Engineer: The target is a tail assembly protein, with this sequence: MATFTLEKLREAADKKYAPTVIEAGDDSFTLQNLLRMEDSRRKRVSKLLEKADALSDEKEASTDFDATVKIFREIVVEAEANGRGKELVELVNDDAVLIDVVTAWLEASQAGEV

The starting antibody Fv, numbered sequentially along each chain, is: VH: EVQLQQSGPELVQPGASVKISCKTSGYFLRFGTVHWVKQSHGKSLEWIGGINTFFGPTSYKQSFKDKATLTVDKSSSTAYMELNSLTSEDSAVYYCATPKGEYWGQGTLVTVSA VL: DILLTQSPAILSVSPGERVSFSCRASQSIDVDLHWFQQRINGSPRLLIEYVLLLNSGIPSRFSGSGSGTDFTLTINSVESEDIADYYCQQRKSPAPTFGSGTKLEIK

Predicted starting complex, target first:
């Protein structure tokens, strides 16, 4: 017979669905795990991911870089828990770092579907 | 359906190199990471490293940094691992997997001849 | 490196018996402990994440418990298809590590 406390179940779930935290000096930004986002925001992010996936199917990867970055900025804005996503995008101010942030968030949020 | 399909078994001479492939399908790995794992005969599993299949950043266990080289072909969603300077200690089954272990390739047997 | 020690190396039981697998970490890993099954000639199969969360499609006879350094995988009533090696894994550190494994045999 397996007995679980609610506390232990919450601890396991909180680790599995942990947010991605970005610290910048004294500031801290929280990108919510995709599966913990409010439904309307999650649906918008899912459509953005589908758009980015469609771009990567094309052979002209260099022209797709700028379009992918634009989509990733929108994802950060939607995912930031405290409405500070635009602030984070502006603070990062580096396309390569932005890609790294979103990639880390994608890996933490869930192995996806095509 | 999600699949990680690995290349077939390799029989190689000491000192040679081998390159193993891991083709992904039906999974949102274009933005994710593929891990590589070694299993010597009758022994446990040992993480080698990981590579992001879209952007290319790698990480390695220290003991494998001079042994393994991870690469990707973004257009085919295929990850590769090259093992150099092979010795009998490199004879093992090698797996590719998702970082959380939800999906695994079928394994590639590498036998360094004797 | 975080060392995971599994004991015993081999468990031999009859069908229908309850069996438990032990995994001990060299330092606290909180609840970042996961269990895998590997049948002969098969790839590893994720059974349980974060000590107690069953992966999709895993039968309810499998369960996990523990925290910190001492962890247990339990099969309430062993079936012949459960013949396999069982590995614990930690992902607390940047380089994940696996335990040495426990082989389950059916008597």
């Amino acid at each position: 017979m397996a007995t679980f406390t609610l506390e232990k179940l919450r601890e396991a779930a909180d680790k599995k669905y942990a947010p991605t935290v970005i610290e910048a000096g004294d500031d801290s930004f929280t990108l919510q795990n995709l599966l913990r986002m409010e439904d309307s925001r999650r649906k918008r992010v899912s459509k953005l991911l589908e758009k980015a996936d469609a771009l990567s199917d094309e052979k002209e990867a260099s022209t797709d870089f700028d379009a992918t970055v634009k989509i990733f900025r929108e994802i950060v804005v939607e995912a930031e828990a405290n409405g500070r996503g635009k602030e984070l995008v502006e603070l990062v101010n580096d396309d390569a770092v932005l890609i790294d942030v979103v990639t880390a968030w994608l890996e933490a949020s869930q192995a996806g579907e095509v | 359906e999600v699949q990680l399909q690995q290349s077939g078994p390799e029989l190689v001479q000491p000192g040679a190199s081998v390159k193993i492939s891991c083709k992904t399908s039906g999974y949102f790995l274009r933005f994710g990471t593929v891990h590589w794992v070694k299993q010597s005969h009758g022994k446990s599993l040992e993480w080698i490293g990981g590579i992001n299949t879209f952007f290319g950043p790698t990480s390695y266990k220290q003991s494998f940094k001079d042994k393994a080289t991870l690469t990707v072909d973004k257009s085919s969603s295929t990850a590769y691992m090259e093992l150099n300077s092979l010795t009998s200690e490199d004879s093992a089954v090698y797996y590719c997997a998702t970082p959380k272990g939800e999906y695994w390739g079928q394994g590639t047997l590498v036998t360094v001849s004797a | 490196d975080i060392l995971l020690t599994q004991s015993p190396a081999i468990l031999s039981v009859s069908p229908g018996e309850r069996v438990s697998f032990s995994c001990r970490a060299s330092q606290s890993i909180d609840v970042d402990l996961h269990w895998f099954q590997q049948r002969i000639n098969g790839s590893p199969r994720l059974l349980i994440e974060y000590v107690l969360l069953l992966n999709s499609g895993i039968p309810s006879r499998f369960s996990g418990s523990g925290s910190g350094t001492d962890f247990t995988l339990t099969i309430n009533s062993v079936e012949s298809e459960d013949i396999a090696d069982y590995y614990c894994q930690q992902r607390k550190s940047p380089a994940p590590t696996f335990g040495s494994g426990t082989k389950l045999e059916i008597k």

Analyst: Every structure and effect discussed here is a model's prediction, untested by experiment.

Engineer: What does heavy-chain R30K do?

Analyst: Predicted affinity is essentially unchanged, so the starting design remains the reference. In CDR-H1, R30 forms salt bridges with target D53 and D57 and a hydrogen bond to S56. Lysine keeps the positive charge and the bridges, and the lost hydrogen bond appears dispensable.

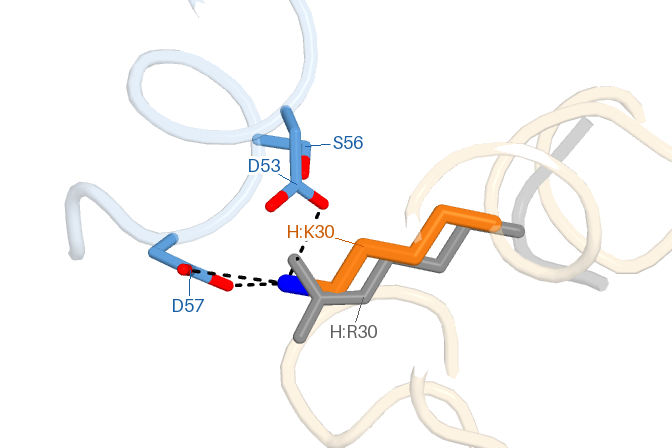
Heavy-chain R30K beside target D53, S56 and D57, with the old side chain gray, the new one orange and target residues blue. Only one of the repeated predictions is pictured each time, with dashes for its possible hydrogen bonds; the description keeps to bonds found in a majority of the models.

Engineer: And heavy-chain Y27K/E102Y together with light-chain Y50R?

Analyst: That is a large predicted loss. Originally, heavy-chain Y27 rests against target G112, heavy-chain E102 grazes Q110, and light-chain Y50 lies against A12, K15 and K16. The mutant has no reliable modelled pose. Arginine beside those lysines could be repelled, but the substitutions cannot be judged separately.

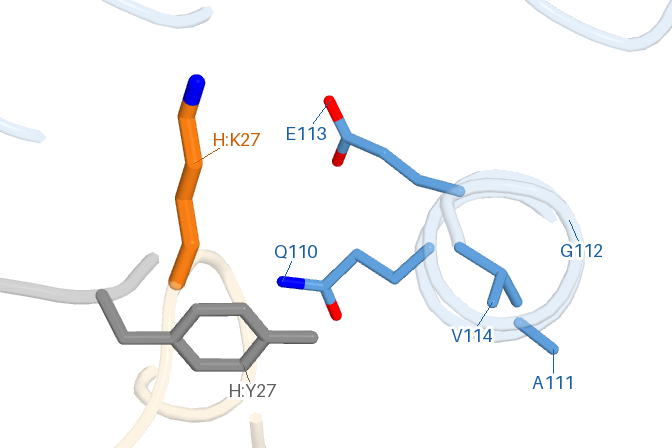
Heavy-chain Y27K with target residues Q110 through V114.

Engineer: What about light-chain Y50D alone?

Analyst: It underperforms badly in silico, again without a dependable pose. An acid might seem suited to target K15 and K16, but lysines also have long hydrocarbon stems. This CDR-L2 tyrosine probably matters because its ring covers those stems and A12, which a short aspartate cannot do.

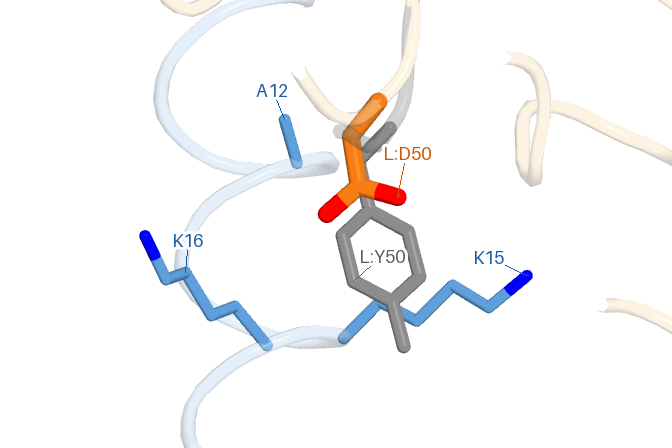
Light-chain Y50D with target A12, K15 and K16.

Engineer: How does heavy-chain R30N with light-chain E49Y/L52I fare?

Analyst: Predicted affinity decreases sharply. The mutant removes the charges that pair heavy-chain R30 with target D53 and D57, and light-chain framework E49 with K16. It also reshapes light-chain L52, which nestles against F4, K8, L9 and A12. The pose is too uncertain to show which change is responsible.

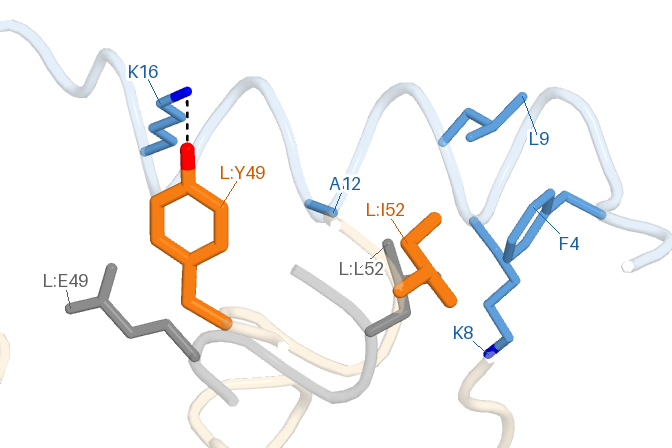
Light-chain E49Y/L52I with target F4, K8, L9, A12 and K16.

Engineer: What happens with heavy-chain F28Y/G32L plus light-chain V31L?

Analyst: This mutant outperforms the reference in silico and replaces it. Heavy-chain F28 touched target G112 and E113, whereas tyrosine contacts L49, A111 and G112 and hydrogen-bonds to the A111 backbone. Heavy-chain G32 had no stable contact, while leucine reaches L106 and E107. Light-chain L31 keeps valine's partners, E11 and K15. Extra buried surface may help, though the credit belongs to the combination.

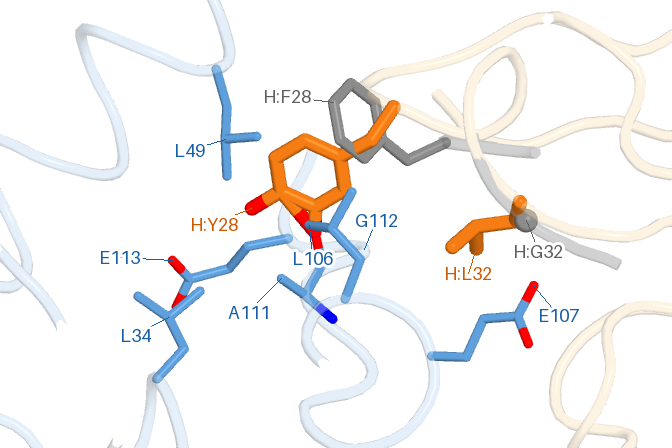
Heavy-chain F28Y/G32L with target L34, L49, L106, E107, A111, G112 and E113.

Engineer: From that reference, what does heavy-chain Y28K do?

Analyst: It makes little predicted difference and is not kept. Lysine gives up tyrosine's packing and hydrogen bond, only brushing target D53, G112 and V114. Heavy-chain L32 also loses its hold on L106 and E107, while heavy-chain L29 meets D53. The contacts do not readily explain why so little is lost.

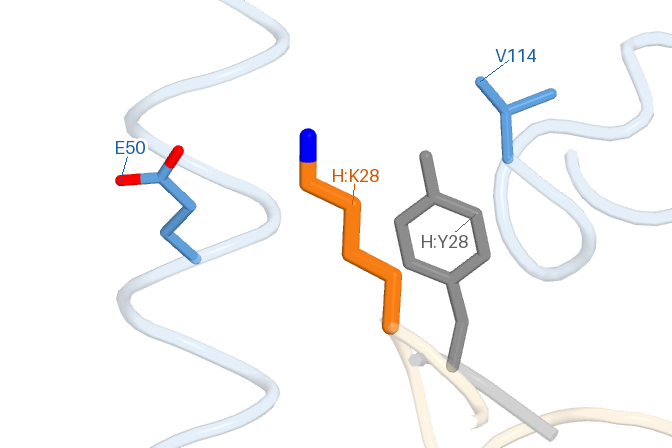
Heavy-chain Y28K near target E50 and V114, with the old binder laid onto the new pose.

Engineer: And heavy-chain E102I?

Analyst: It is a better predicted binder and becomes the reference. In CDR-H3, glutamate hardly reached target Q110. Isoleucine settles against it, while heavy-chain K100 loses its own contact there. The benefit may come from closer packing, or from removing a negative charge near the target's acidic tail.

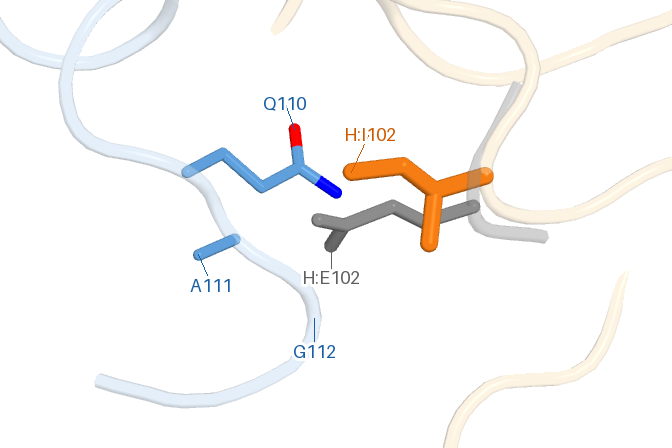
Heavy-chain E102I with target Q110, A111 and G112.

Engineer: What comes of light-chain L52V?

Analyst: Predicted affinity holds steady, and leucine stays. The shorter valine loses target A12 but still meets F4, K8 and L9, so a smaller hydrophobic side chain seems sufficient for this patch.

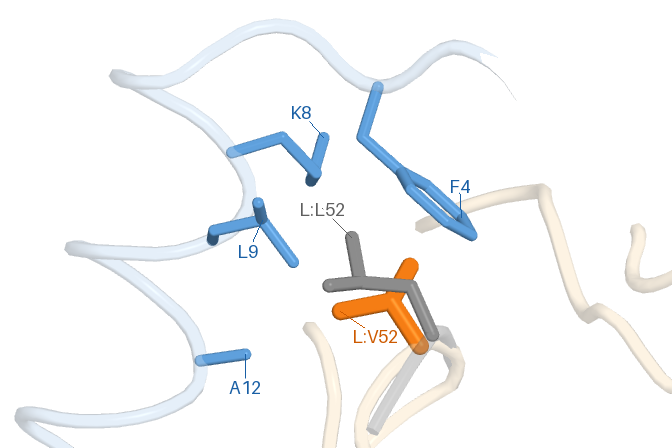
Light-chain L52V with target F4, K8, L9 and A12.

Engineer: How about heavy-chain T33S?

Analyst: The mutant matches the reference in silico and is not adopted. Both residues hydrogen-bond to target E107 through their backbone and side chain. Serine preserves the hydroxyl, suggesting that threonine's methyl group adds little.

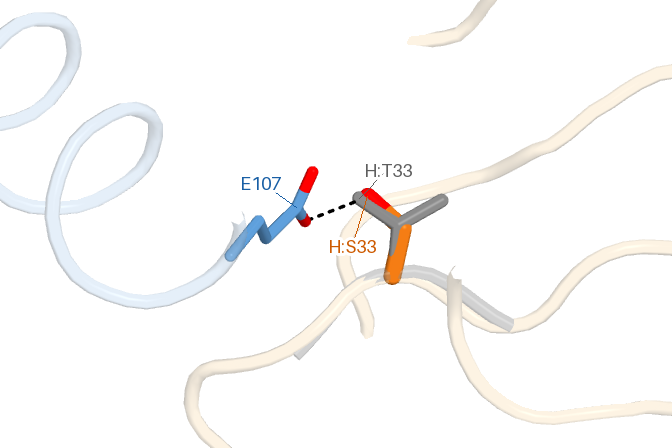
Heavy-chain T33S with target E107.

Engineer: What does heavy-chain I102L change?

Analyst: There is no appreciable predicted gain or loss, so isoleucine remains. Leucine keeps target Q110 and adds G112. Elsewhere, heavy-chain T98 hydrogen-bonds to Q110 and heavy-chain Y103 meets V114. Either hydrophobic shape seems to serve, despite the additional contacts with leucine.

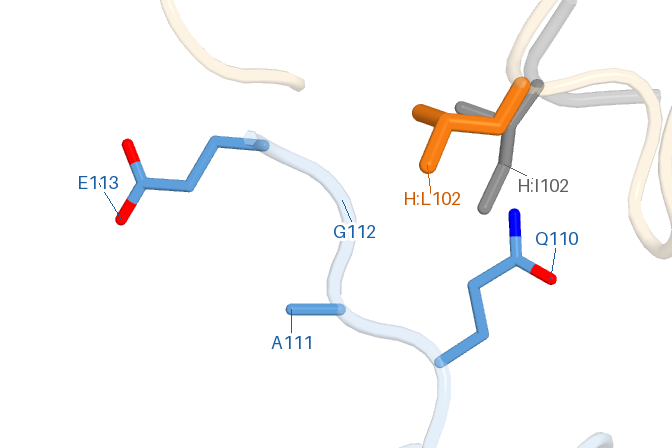
Heavy-chain I102L with target Q110, A111, G112 and E113.

Engineer: And heavy-chain F55T?

Analyst: It is predicted to stabilize the complex and is carried forward. This CDR-H2 phenylalanine lay against target F72 and I99, and threonine retains only I99. CDR-H1 adjusts too: heavy-chain R30 trades its salt bridges to D53 and D57 for contact with L55 and a hydrogen bond to the A52 backbone, while heavy-chain Y28 reaches D53. Removing the bulky ring may let the neighboring loop seat better.

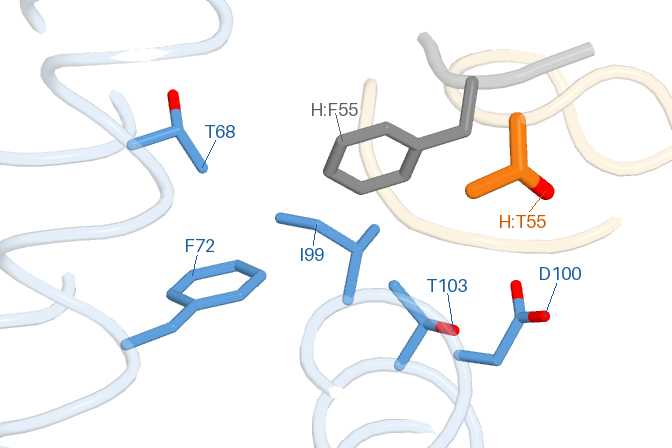
Heavy-chain F55T with target T68, F72, I99, D100 and T103.

Engineer: What is the effect of heavy-chain Y28A?

Analyst: It is neutral in silico, leaving the reference as it is. Alanine loses tyrosine's packing against target L49 and D53, but its backbone still hydrogen-bonds to D53. Heavy-chain Y27 picks up L49 and bonds to the S46 backbone, perhaps compensating. With lysine also tolerated, position 28 does not appear to need a ring.

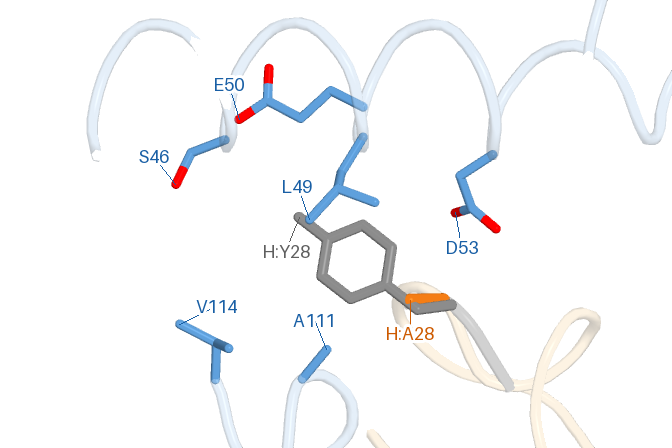
Heavy-chain Y28A with target S46, L49, E50, D53, A111 and V114.

Engineer: How does heavy-chain P99Y do?

Analyst: The result is a predicted loss. This CDR-H3 proline sits against target E107, whereas tyrosine contacts Q110 and hydrogen-bonds to the G112 backbone. Meanwhile, heavy-chain T33 loses its backbone bond to E107, and heavy-chain K100 its bond to A108. Compact, rigid proline probably supports an arrangement worth more than the new contacts.

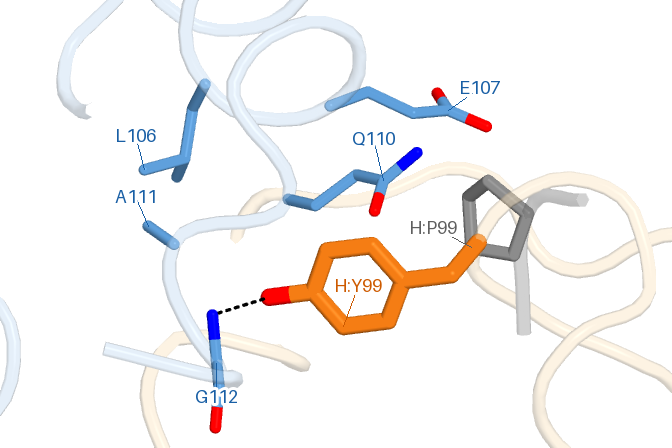
Heavy-chain P99Y with target L106, E107, Q110, A111 and G112.

Engineer: What about heavy-chain F31G?

Analyst: It is a far poorer predicted binder. Phenylalanine sits among target A52, T68, F72 and L106, while glycine only skims T103 and E107. Heavy-chain R30 also loses A52 and L55. The ring likely anchors CDR-H1 in a mostly hydrophobic pocket, which glycine leaves empty while making the loop more flexible.

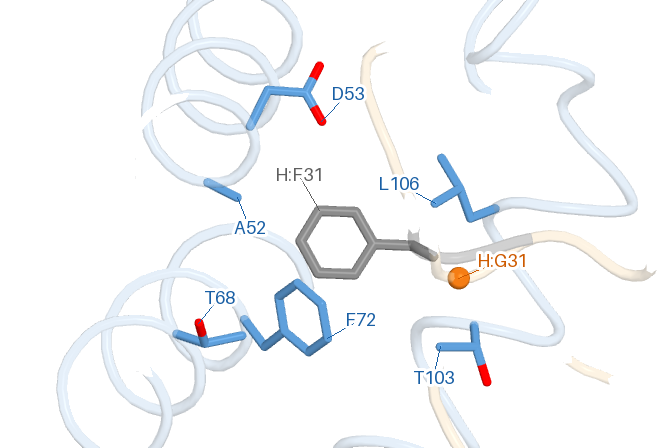
Heavy-chain F31G with target A52, D53, T68, F72, T103 and L106.

Engineer: And heavy-chain N52L?

Analyst: Predicted affinity stays level, so asparagine is retained. It has only glancing contact with target T103 and E107 from CDR-H2. Leucine fits against T103, and heavy-chain F54 gains F65, but nonpolar surface at this rather polar spot apparently offers no net benefit.

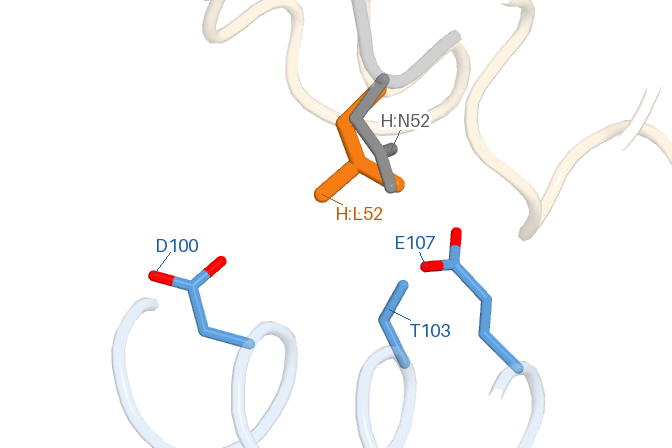
Heavy-chain N52L with target D100, T103 and E107.

Engineer: What happens with heavy-chain I102R?

Analyst: It performs on a par with the reference in silico and is not kept. Arginine preserves the contact with target Q110, adds a hydrogen bond to it and forms a salt bridge with E113. However, it approaches the positive K16, and heavy-chain K100 loses its bond to A108. These effects may cancel.

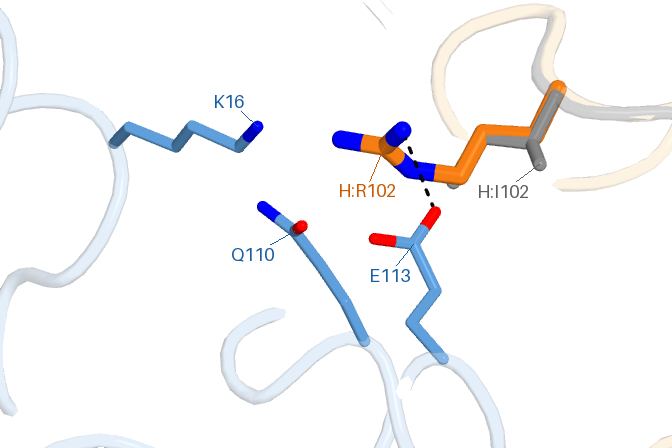
Heavy-chain I102R with target K16, Q110 and E113.

Engineer: How does heavy-chain F54L fare?

Analyst: It is predicted to destabilize the complex. Phenylalanine in CDR-H2 contacts target T68 and I99, and leucine exchanges T68 for F72. Heavy-chain F31 also loses T68, and heavy-chain R30 loses L55, although heavy-chain T55 gains a hydrogen bond to D100. The broad ring probably supports the packing around F31 better than leucine does.

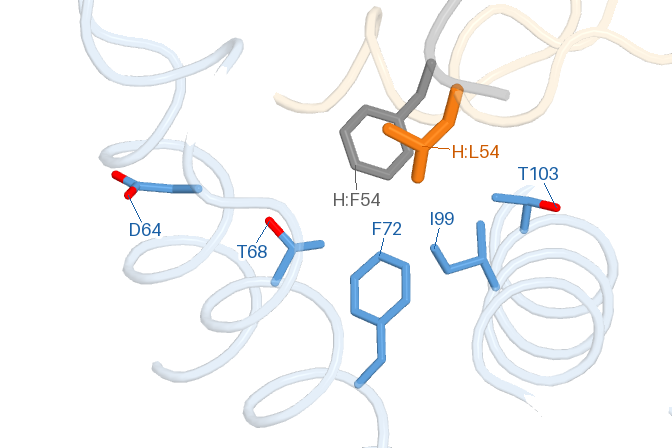
Heavy-chain F54L with target D64, T68, F72, I99 and T103.

Engineer: Which design is best overall?

Analyst: The one carrying heavy-chain F28Y/G32L/F55T/E102I and light-chain V31L. It is a far better predicted binder than the start, with a confidently modelled interface. Its sequence is: VH: EVQLQQSGPELVQPGASVKISCKTSGYYLRFLTVHWVKQSHGKSLEWIGGINTFTGPTSYKQSFKDKATLTVDKSSSTAYMELNSLTSEDSAVYYCATPKGIYWGQGTLVTVSA VL: DILLTQSPAILSVSPGERVSFSCRASQSIDLDLHWFQQRINGSPRLLIEYVLLLNSGIPSRFSGSGSGTDFTLTINSVESEDIADYYCQQRKSPAPTFGSGTKLEIK

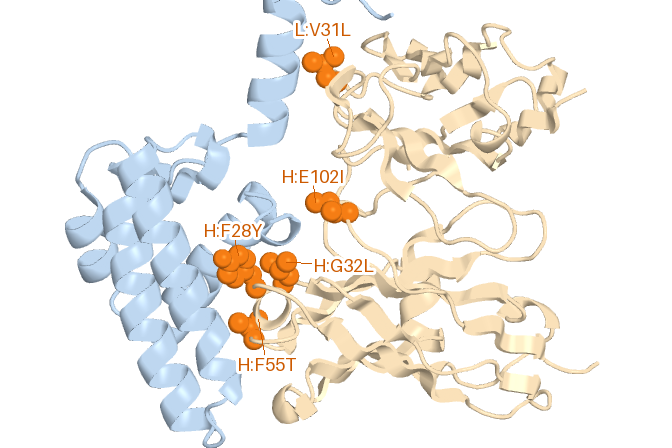
The whole final complex, with the target pale blue, the binder pale orange and side chains that differ from the start as orange spheres.

Engineer: So what does this target want from a binder?

Analyst: The predictions favor aromatic rings at heavy-chain 31, among target A52, T68, F72 and L106, at heavy-chain 54, beside T68 and I99, and at light-chain 50, across A12, K15 and K16.

On the heavy chain, they also favor threonine over phenylalanine at 55, proline at 99, and a residue at 102 that reaches target Q110 without a negative charge. Position 28 is permissive, 30 accepts either arginine or lysine, and 33 works with either small hydroxyl side chain facing E107. Light-chain 52 takes leucine or valine against target F4, K8 and L9. Leucines at heavy-chain 32 and light-chain 31 are supported only as part of a combination.

The predictions argue against shrinking the three key rings, putting a bulky residue at heavy-chain 99, or trading light-chain Y50 for an acid merely because lysines are nearby.